The starting design was an antibody Fv directed at a RelE/StbE family addiction module toxin from Cruoricaptor ignavus. All structures and binding outcomes described here came from computation, and none was measured.

Target sequence: MAEIEIFWSEIAINQRKDIVKYWNKRNGNSNYSNRLNRLINKKLNTVKLHPKIGTLIENFDARMLHIENFGLVYQLKTNQVRILAFWDQRQDPEKLLEC

Starting design: VH: QVQLVQSGAEVKKPGSSVKVSCKASGGSIVSRQISWVRQAPGQGLEWMGWILALFGRENYAQKFQGRVIITADESSNTAYMELNSLKSEDTAVYYCAKRMRPTYSPKGIQANGGLDIWGQGTMVTVSS VL: DIVLTQTPLSLPVSLGDQASISCRSSQSLLDSEGINRLHWYLQKPGQSPKLLIYKASERFSGVPDRFSGSGSGTDFTLKISRVEAEDLGVYFCSQSFQGPKYTFGAGTKLELK

Modelled complex:
Amino acid sequence: MAEIEIFWSEIAINQRKDIVKYWNKRNGNSNYSNRLNRLINKKLNTVKLHPKIGTLIENFDARMLHIENFGLVYQLKTNQVRILAFWDQRQDPEKLLEC
Amino acid sequence: QVQLVQSGAEVKKPGSSVKVSCKASGGSIVSRQISWVRQAPGQGLEWMGWILALFGRENYAQKFQGRVIITADESSNTAYMELNSLKSEDTAVYYCAKRMRPTYSPKGIQANGGLDIWGQGTMVTVSS
Amino acid sequence: DIVLTQTPLSLPVSLGDQASISCRSSQSLLDSEGINRLHWYLQKPGQSPKLLIYKASERFSGVPDRFSGSGSGTDFTLKISRVEAEDLGVYFCSQSFQGPKYTFGAGTKLELK
């Protein structure tokens, strides 16, 4: 049985790091960031089992899955889930091109 | 630090095509917006287009639409600009340049917008 | 397309002078987030352009503090408080407001009298 691989883009890695840095600085501890990372991992396991669970994003070949106030933007490839972005779910998707 | 190294100078005949390469080191080229900018001898800078390969998106200046093809190859970490149907007016130095990384926050993406790293340039001469 | 008009096109100076270069935009470059999407580059003879100032007033890494950018909306200025020999070359303004498109001003040549 083919397993689905998770690939994190450099963009998504940087967004995740910046969000962690923001909350760690604001809170003076890593409690929220650690919980957020656990939620991300849980959602990634869900995507591996149900790759089409995310909502299609118009004009992108991508889907979005909600994690609290954030969206995990991902693209399906043969046996691969590519994480394209991790950002505020309320943002206009066209702002992904500001990268 | 990202660095961009371009292919060498080329001499071409009118009506032919040229494909200039731009190889990145120190970072992934497909995760960056890469622009192509040219400069004719004694002239200013002219933006040709950009690619953001991770999202499968390209944008071309209207002047070059239909003649320019910008691509990127993730495995070789190289971007390419191909200019077809060359004319003597296409004689120029061709640069690749990357856009500054934006600032990310829980409130979204804030673009910095500048082209912070430039390749060394590739002279393309079109002569009959 | 947004047109950027630089003045002067040529700026003769003596070393140690203050220099001032203007860039005027055909439309406002102030975005909905309050950011002026205007950038400055220096191109020395035989070299690629180098970023000096981004977002109208932010100095890029390694740029000396004698360079300063100011202005908002349609009118922008680059100042050099004391010109040094290494500052000679052509200065370009550029905009990134029009979504994916960039445009450049025609350039201002900073040269010795």

Heavy-chain residues carry the prefix H:, light-chain residues L:, and target residues none. Numbering runs sequentially along each chain and follows no antibody scheme.

The heavy chain made most of the contacts. CDR-H1 met E10 and I11, while CDR-H2 covered a hydrophobic patch formed by F60, L84, L96 and L97. CDR-H3 lay along the helix running from N14 to W23 and also reached the target's C-terminal end. There, L:E33 and L:R37 formed salt bridges with K95 and E98. Each candidate was made from the working design, meaning the best so far, and compared with it.

## Candidate 1: H:L52N+H:R57G

Both substitutions fell in CDR-H2. H:L52 had rested against L97. H:R57 had lain across F60 and L97, hydrogen-bonded to the N59 backbone and formed a salt bridge with E94. The way I see it, the prediction made this pair a large loss for binding.

The variant had no reliable pose. Asparagine is a poor partner for leucine, and glycine has no side chain to do arginine's jobs, so either change could have been responsible. The starting design was kept.

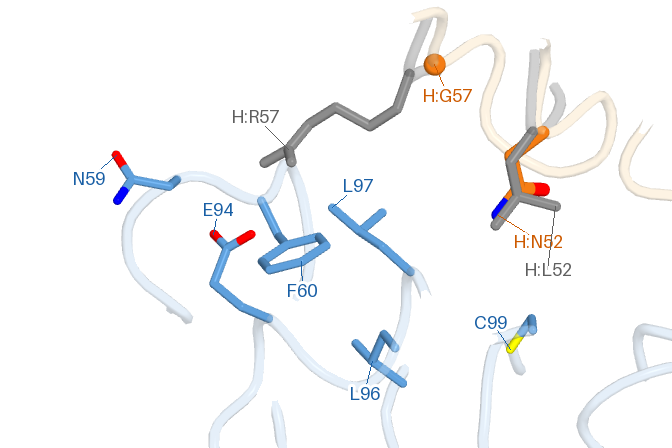
H:L52N+H:R57G laid onto the earlier pose near N59, F60, E94 and L97, with old side chains gray, new ones orange and target residues blue. Only one of the repeated predictions is pictured each time, with dashes for its possible hydrogen bonds; the description keeps to bonds found in a majority of the models.

## Candidate 2: H:S31L+H:R101T

H:S31 in CDR-H1 had touched I11, and H:R101 in CDR-H3 had leaned on N14 while pairing with D18. In silico, these substitutions should lower affinity for the target sharply.

No dependable complex emerged, and the pair was dropped. Threonine could not replace the charge facing D18, and leucine may have crowded I11, but the two effects could not be separated.

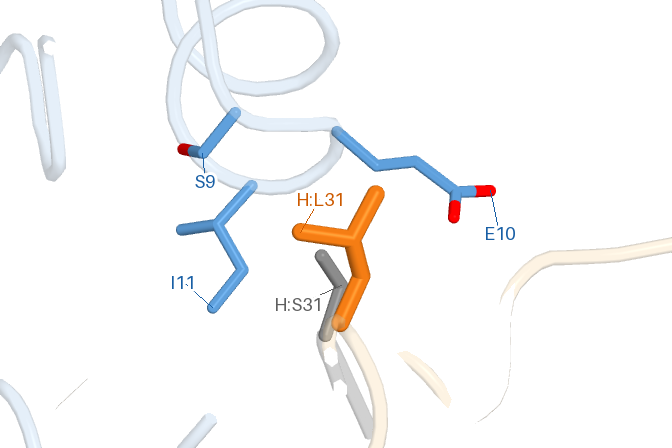
H:S31L laid onto the earlier pose beside S9, E10 and I11.

## Candidate 3: H:S28N

H:S28, in CDR-H1, had formed a hydrogen bond to E10 through its backbone. For the H:S28N variant, predicted binding to the target deteriorated.

Asparagine preserved that bond, as a main-chain interaction allows, and H:S31 even gained a hydrogen bond to E10. The contacts therefore did not explain the decline. Serine stayed.

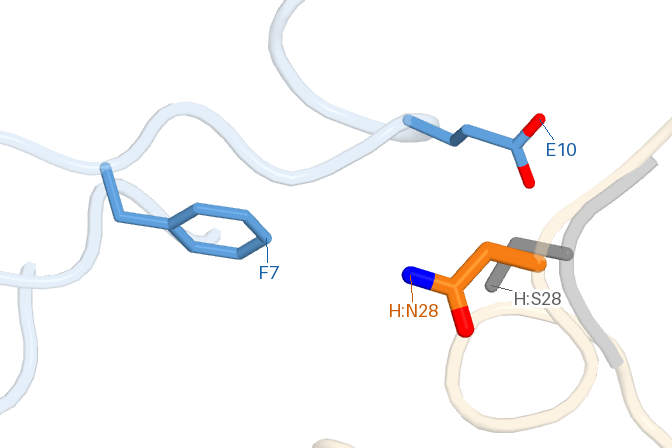
H:S28N with F7 and E10 of the target.

## Candidate 4: H:R57M

This substitution changed only H:R57, the partner of N59, F60, E94 and L97. Computed binding after H:R57M was much weaker.

The variant could not be placed with confidence. Methionine offers a long nonpolar chain but lacks the guanidinium group, which suggests that covering F60 and L97 was not enough without the bonds to N59 and E94. That reading also fitted the glycine in candidate 1. Arginine was retained.

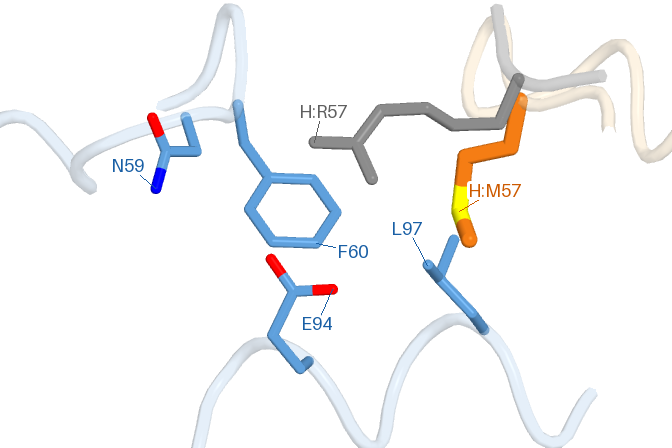
H:R57M laid onto the earlier pose among N59, F60, E94 and L97.

## Candidate 5: H:Y104I+H:P106G

In CDR-H3, H:Y104 had lain against N14, Q15 and D18, while H:P106 had nestled among I19, Y22, W23 and F70. When both substitutions were introduced into the working design, modelled binding was greatly weakened.

There was no trustworthy pose to inspect. The loop had given up an aromatic ring and a rigid proline together, so neither could be blamed alone. The pair was set aside.

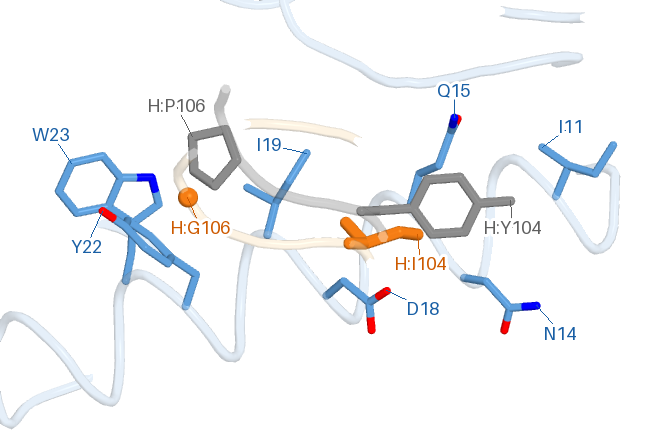
H:Y104I+H:P106G laid onto the earlier pose along N14, Q15, D18, I19, Y22 and W23.

## Candidate 6: H:R99K

H:R99 in CDR-H3 had pressed against E98 and formed a salt bridge with it. As I read the prediction, H:R99K was a non-event for binding.

Lysine maintained the salt bridge and hydrogen-bonded to the E98 backbone. Either long, positive side chain apparently served here. With nothing gained, the working design kept arginine.

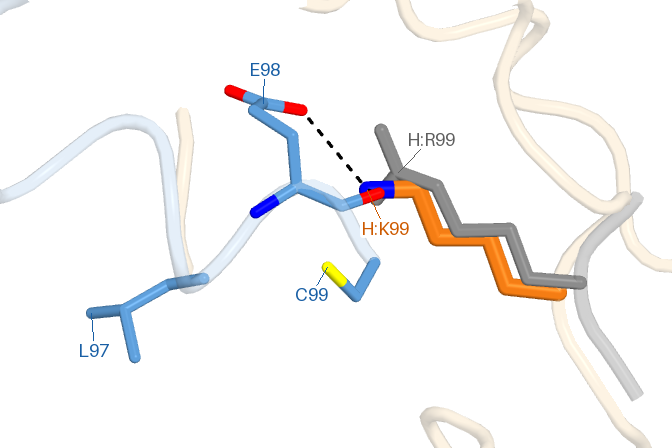
H:R99K next to L97, E98 and C99.

## Candidate 7: H:Y104L

Here H:Y104, which had contacted N14, Q15 and D18, was replaced on its own. In silico, H:Y104L should lower affinity for the target substantially.

No convincing pose was found, and tyrosine stayed. Leucine, like the earlier isoleucine, lacks both the flat ring and the hydroxyl. Hydrophobic bulk alone seemed a poor match for this polar stretch of helix.

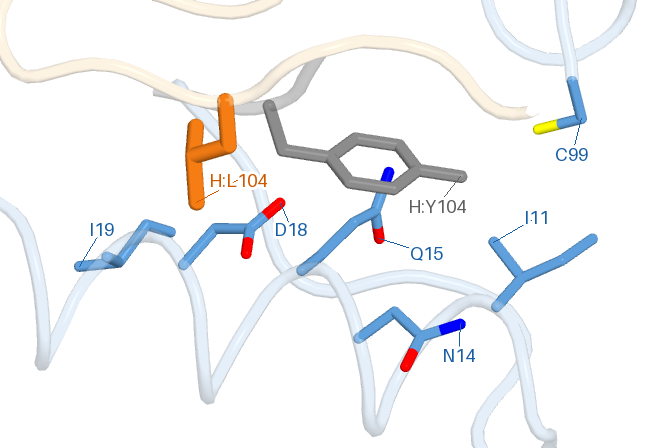
H:Y104L laid onto the earlier pose near N14, Q15 and D18.

## Candidate 8: H:L54I+H:Y104F

H:L54 in CDR-H2 had fitted against S9, I11 and L84, and H:Y104 against N14, Q15 and D18. For this variant, binding to the target probably deteriorated severely, according to the computation.

Both changes looked conservative, yet the pose became uncertain. Isoleucine branches closer to the backbone than leucine, and phenylalanine lacks tyrosine's hydroxyl. Either could have mattered, and neither was adopted.

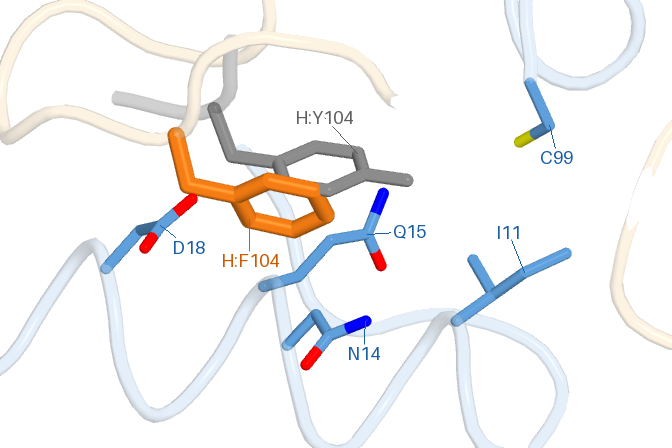
H:Y104F laid onto the earlier pose near I11, N14, Q15 and D18.

## Candidate 9: H:S31V

H:S31, the small polar neighbor of I11, was now changed alone. Predicted binding after H:S31V was far weaker.

The complex had no well-defined arrangement. Valine might seem a natural partner for isoleucine, but this spot also bordered S9 and E10. Together with the earlier leucine variant, the result suggested that a nonpolar side chain suited it poorly. The starting design remained the working design.

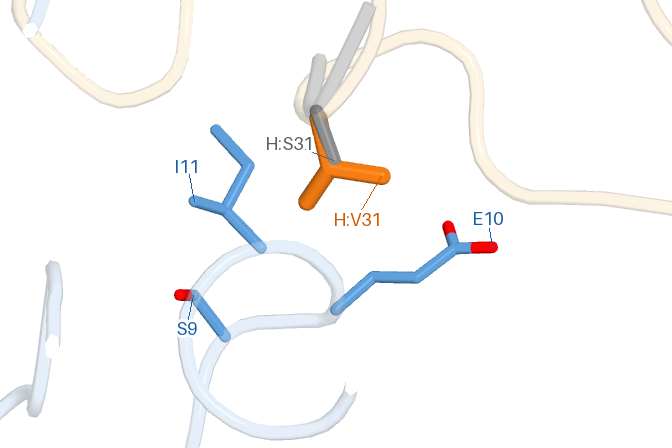
H:S31V laid onto the earlier pose by S9, E10 and I11.

## Candidate 10: H:T103E

H:T103 sat in CDR-H3 with no persistent contact to the target. When H:T103E was introduced into the working design, predicted binding improved.

Glutamate made no lasting contact either. Elsewhere, the salt bridge from H:R99 to E98 and the backbone hydrogen bond from H:K107 to Q91 disappeared. The contacts offered no explanation for the gain, although an effect on the loop's shape was possible. This variant became the working design.

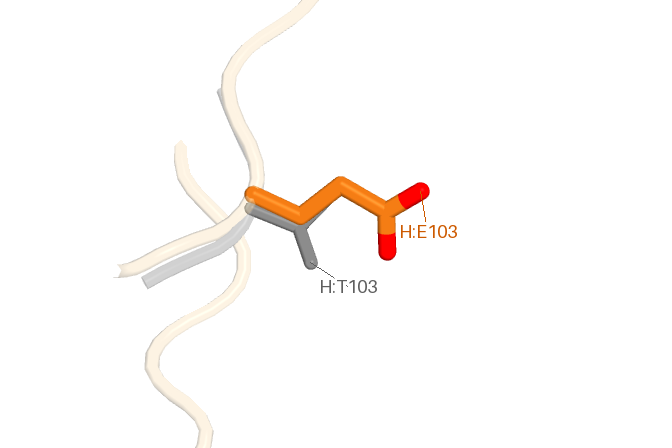
H:T103E, with no target residue close enough to be drawn.

## Candidate 11: H:S31D+L:G99L

H:S31 had touched I11, whereas L:G99 in CDR-L3 had made no regular contact. To my eye, the computed result made this pair a gain for binding.

H:D31 hydrogen-bonded to the backbone of E10 and I11 and lay against E10, despite their like charges. Aspartate often caps the exposed backbone NH groups at the start of a helix, which valine and leucine side chains cannot do. L:L99 added contact with E98, while the salt bridge from L:E33 to K95 was lost. Either substitution could have supplied the benefit, and both were carried forward.

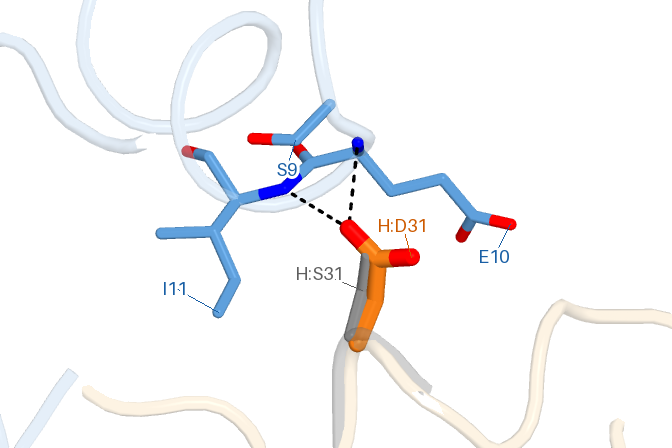
H:S31D beside S9, E10 and I11.

## Candidate 12: H:Q33N+H:P106G

H:Q33 in CDR-H1 had only grazed L97, while H:P106 had sat against I19, Y22, W23 and F70. In silico, this pair should raise affinity for the target.

H:N33 still just brushed L97, and H:G106 made only faint contact with Y22 and W23. The notable change was at H:Y104, which left N14 and Q15, settled against I19 and Y22, and hydrogen-bonded to W23. Removing proline plausibly freed that surface for tyrosine. Candidate 5 had carried the same glycine without the tyrosine, which may explain its different outcome. Although neither substitution was tested alone, the pair joined the working design.

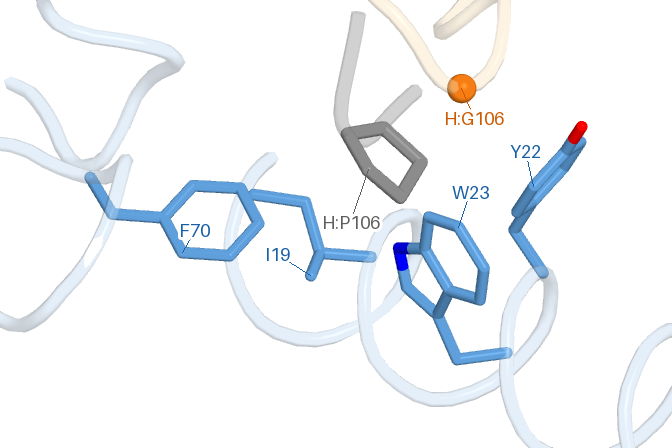
H:P106G facing I19, Y22, W23 and F70.

## Candidate 13: H:R32Q+H:G106Y

H:R32 in CDR-H1 had formed a salt bridge with E10, and H:G106 had skimmed Y22 and W23. For this variant, modelled binding to the target deteriorated markedly.

The pose shifted. H:Q32 held no stable contact, and H:S28 and H:D31 lost their hydrogen bonds to E10. H:Y106 lodged against I19 and F70 and made a main-chain hydrogen bond with D88, while H:Y104 moved toward I11 and N14. The lost charge, competition between the tyrosines, or both could have been responsible. The working design stood.

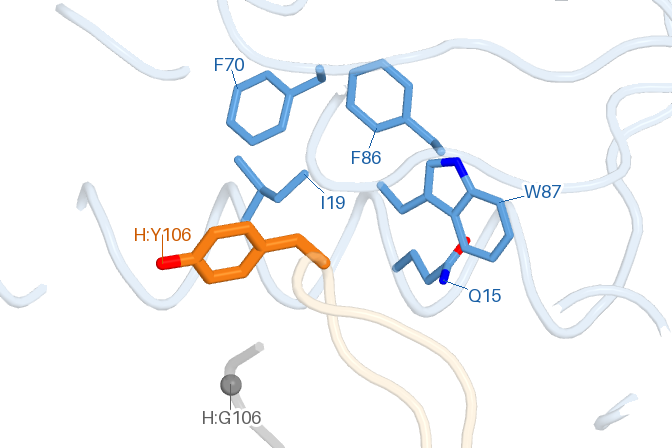
H:G106Y near Q15, I19, F70, F86 and W87, with the old binder laid onto the new pose.

## Candidate 14: H:Y104D

In the working design, H:Y104 had contacted D18, I19, Y22 and F70 and hydrogen-bonded to W23. Binding after H:Y104D was predicted to be much weaker.

H:D104 touched only Q15. H:S105 picked up Y22, but H:I109 traded K95, E98 and C99 for Q91. Aspartate was probably too short and polar to cover the aromatic patch, and it brought negative charge near D18. Tyrosine was kept, as in every earlier attempt to replace it.

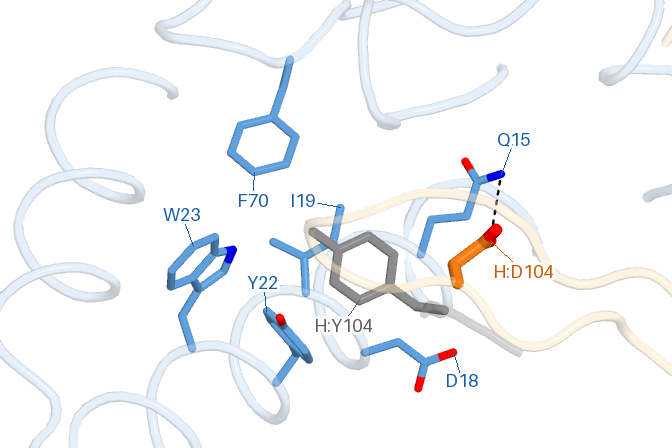
H:Y104D near Q15, D18, I19, Y22, W23 and F70.

## Candidate 15: H:R101Q+H:G106I

H:R101 had contacted N14 and formed a salt bridge with D18, while H:G106 had lightly touched Y22 and W23. When these substitutions were introduced into the working design, computed binding was heavily weakened.

H:Q101 lost the salt bridge and hardly reached N14. H:I106 occupied proline's former site among I19, Y22, W23 and F70, and H:Y104 retreated from I19 to N14 and Q15. The missing charge and the displaced tyrosine were both plausible causes. Neither substitution was kept.

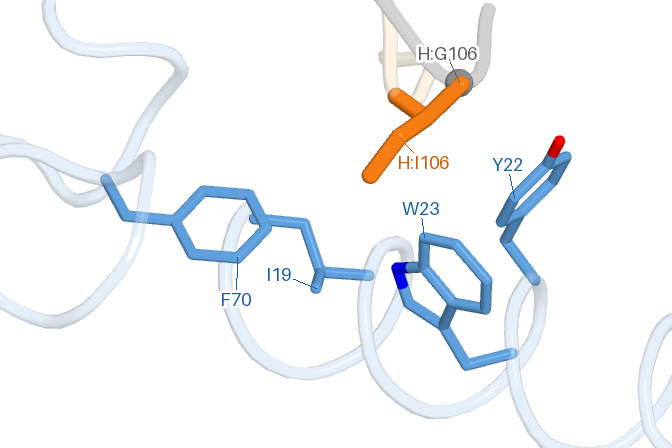
H:G106I against I19, Y22, W23 and F70.

## The final design and what the target wanted

The best design overall was candidate 12, which carried H:S31D+H:Q33N+H:T103E+H:P106G+L:G99L. Its predicted binding was far better than that of the starting design, and its interface was modelled with confidence.

Final design: VH: QVQLVQSGAEVKKPGSSVKVSCKASGGSIVDRNISWVRQAPGQGLEWMGWILALFGRENYAQKFQGRVIITADESSNTAYMELNSLKSEDTAVYYCAKRMRPEYSGKGIQANGGLDIWGQGTMVTVSS VL: DIVLTQTPLSLPVSLGDQASISCRSSQSLLDSEGINRLHWYLQKPGQSPKLLIYKASERFSGVPDRFSGSGSGTDFTLKISRVEAEDLGVYFCSQSFQLPKYTFGAGTKLELK

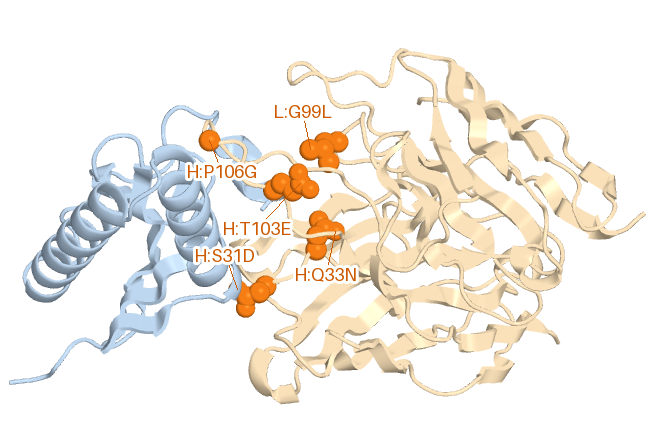
The whole final complex, with the target pale blue, the binder pale orange and side chains that differ from the start shown as orange spheres.

The predictions favored tyrosine at H:104, covering I19, Y22 and F70 and bonding to W23, with glycine at H:106 apparently leaving it room. They favored arginine at H:57, spanning N59, F60, E94 and L97. Beside it, H:L52, H:L54 and H:F55 supplied the hydrophobic contacts, although none was tested alone.

At the start of the E10 helix, the favored design paired serine at H:28 with a hydrogen-bond acceptor, aspartate, at H:31. It kept arginines at H:32 and H:101 opposite E10 and D18, though these were only ever replaced alongside other changes. Near E98, H:99 tolerated lysine as well as arginine, and H:I109 and L:L99 added packing. Glutamate was preferred to threonine at H:103 without any steady target contact.

The predictions argued against nonpolar side chains at H:31, asparagine at H:28, and giving up H:R57 or H:Y104. With less certainty, they also discouraged neutralizing H:R32 or H:R101, and putting a bulky residue at H:106 where it could compete with the tyrosine.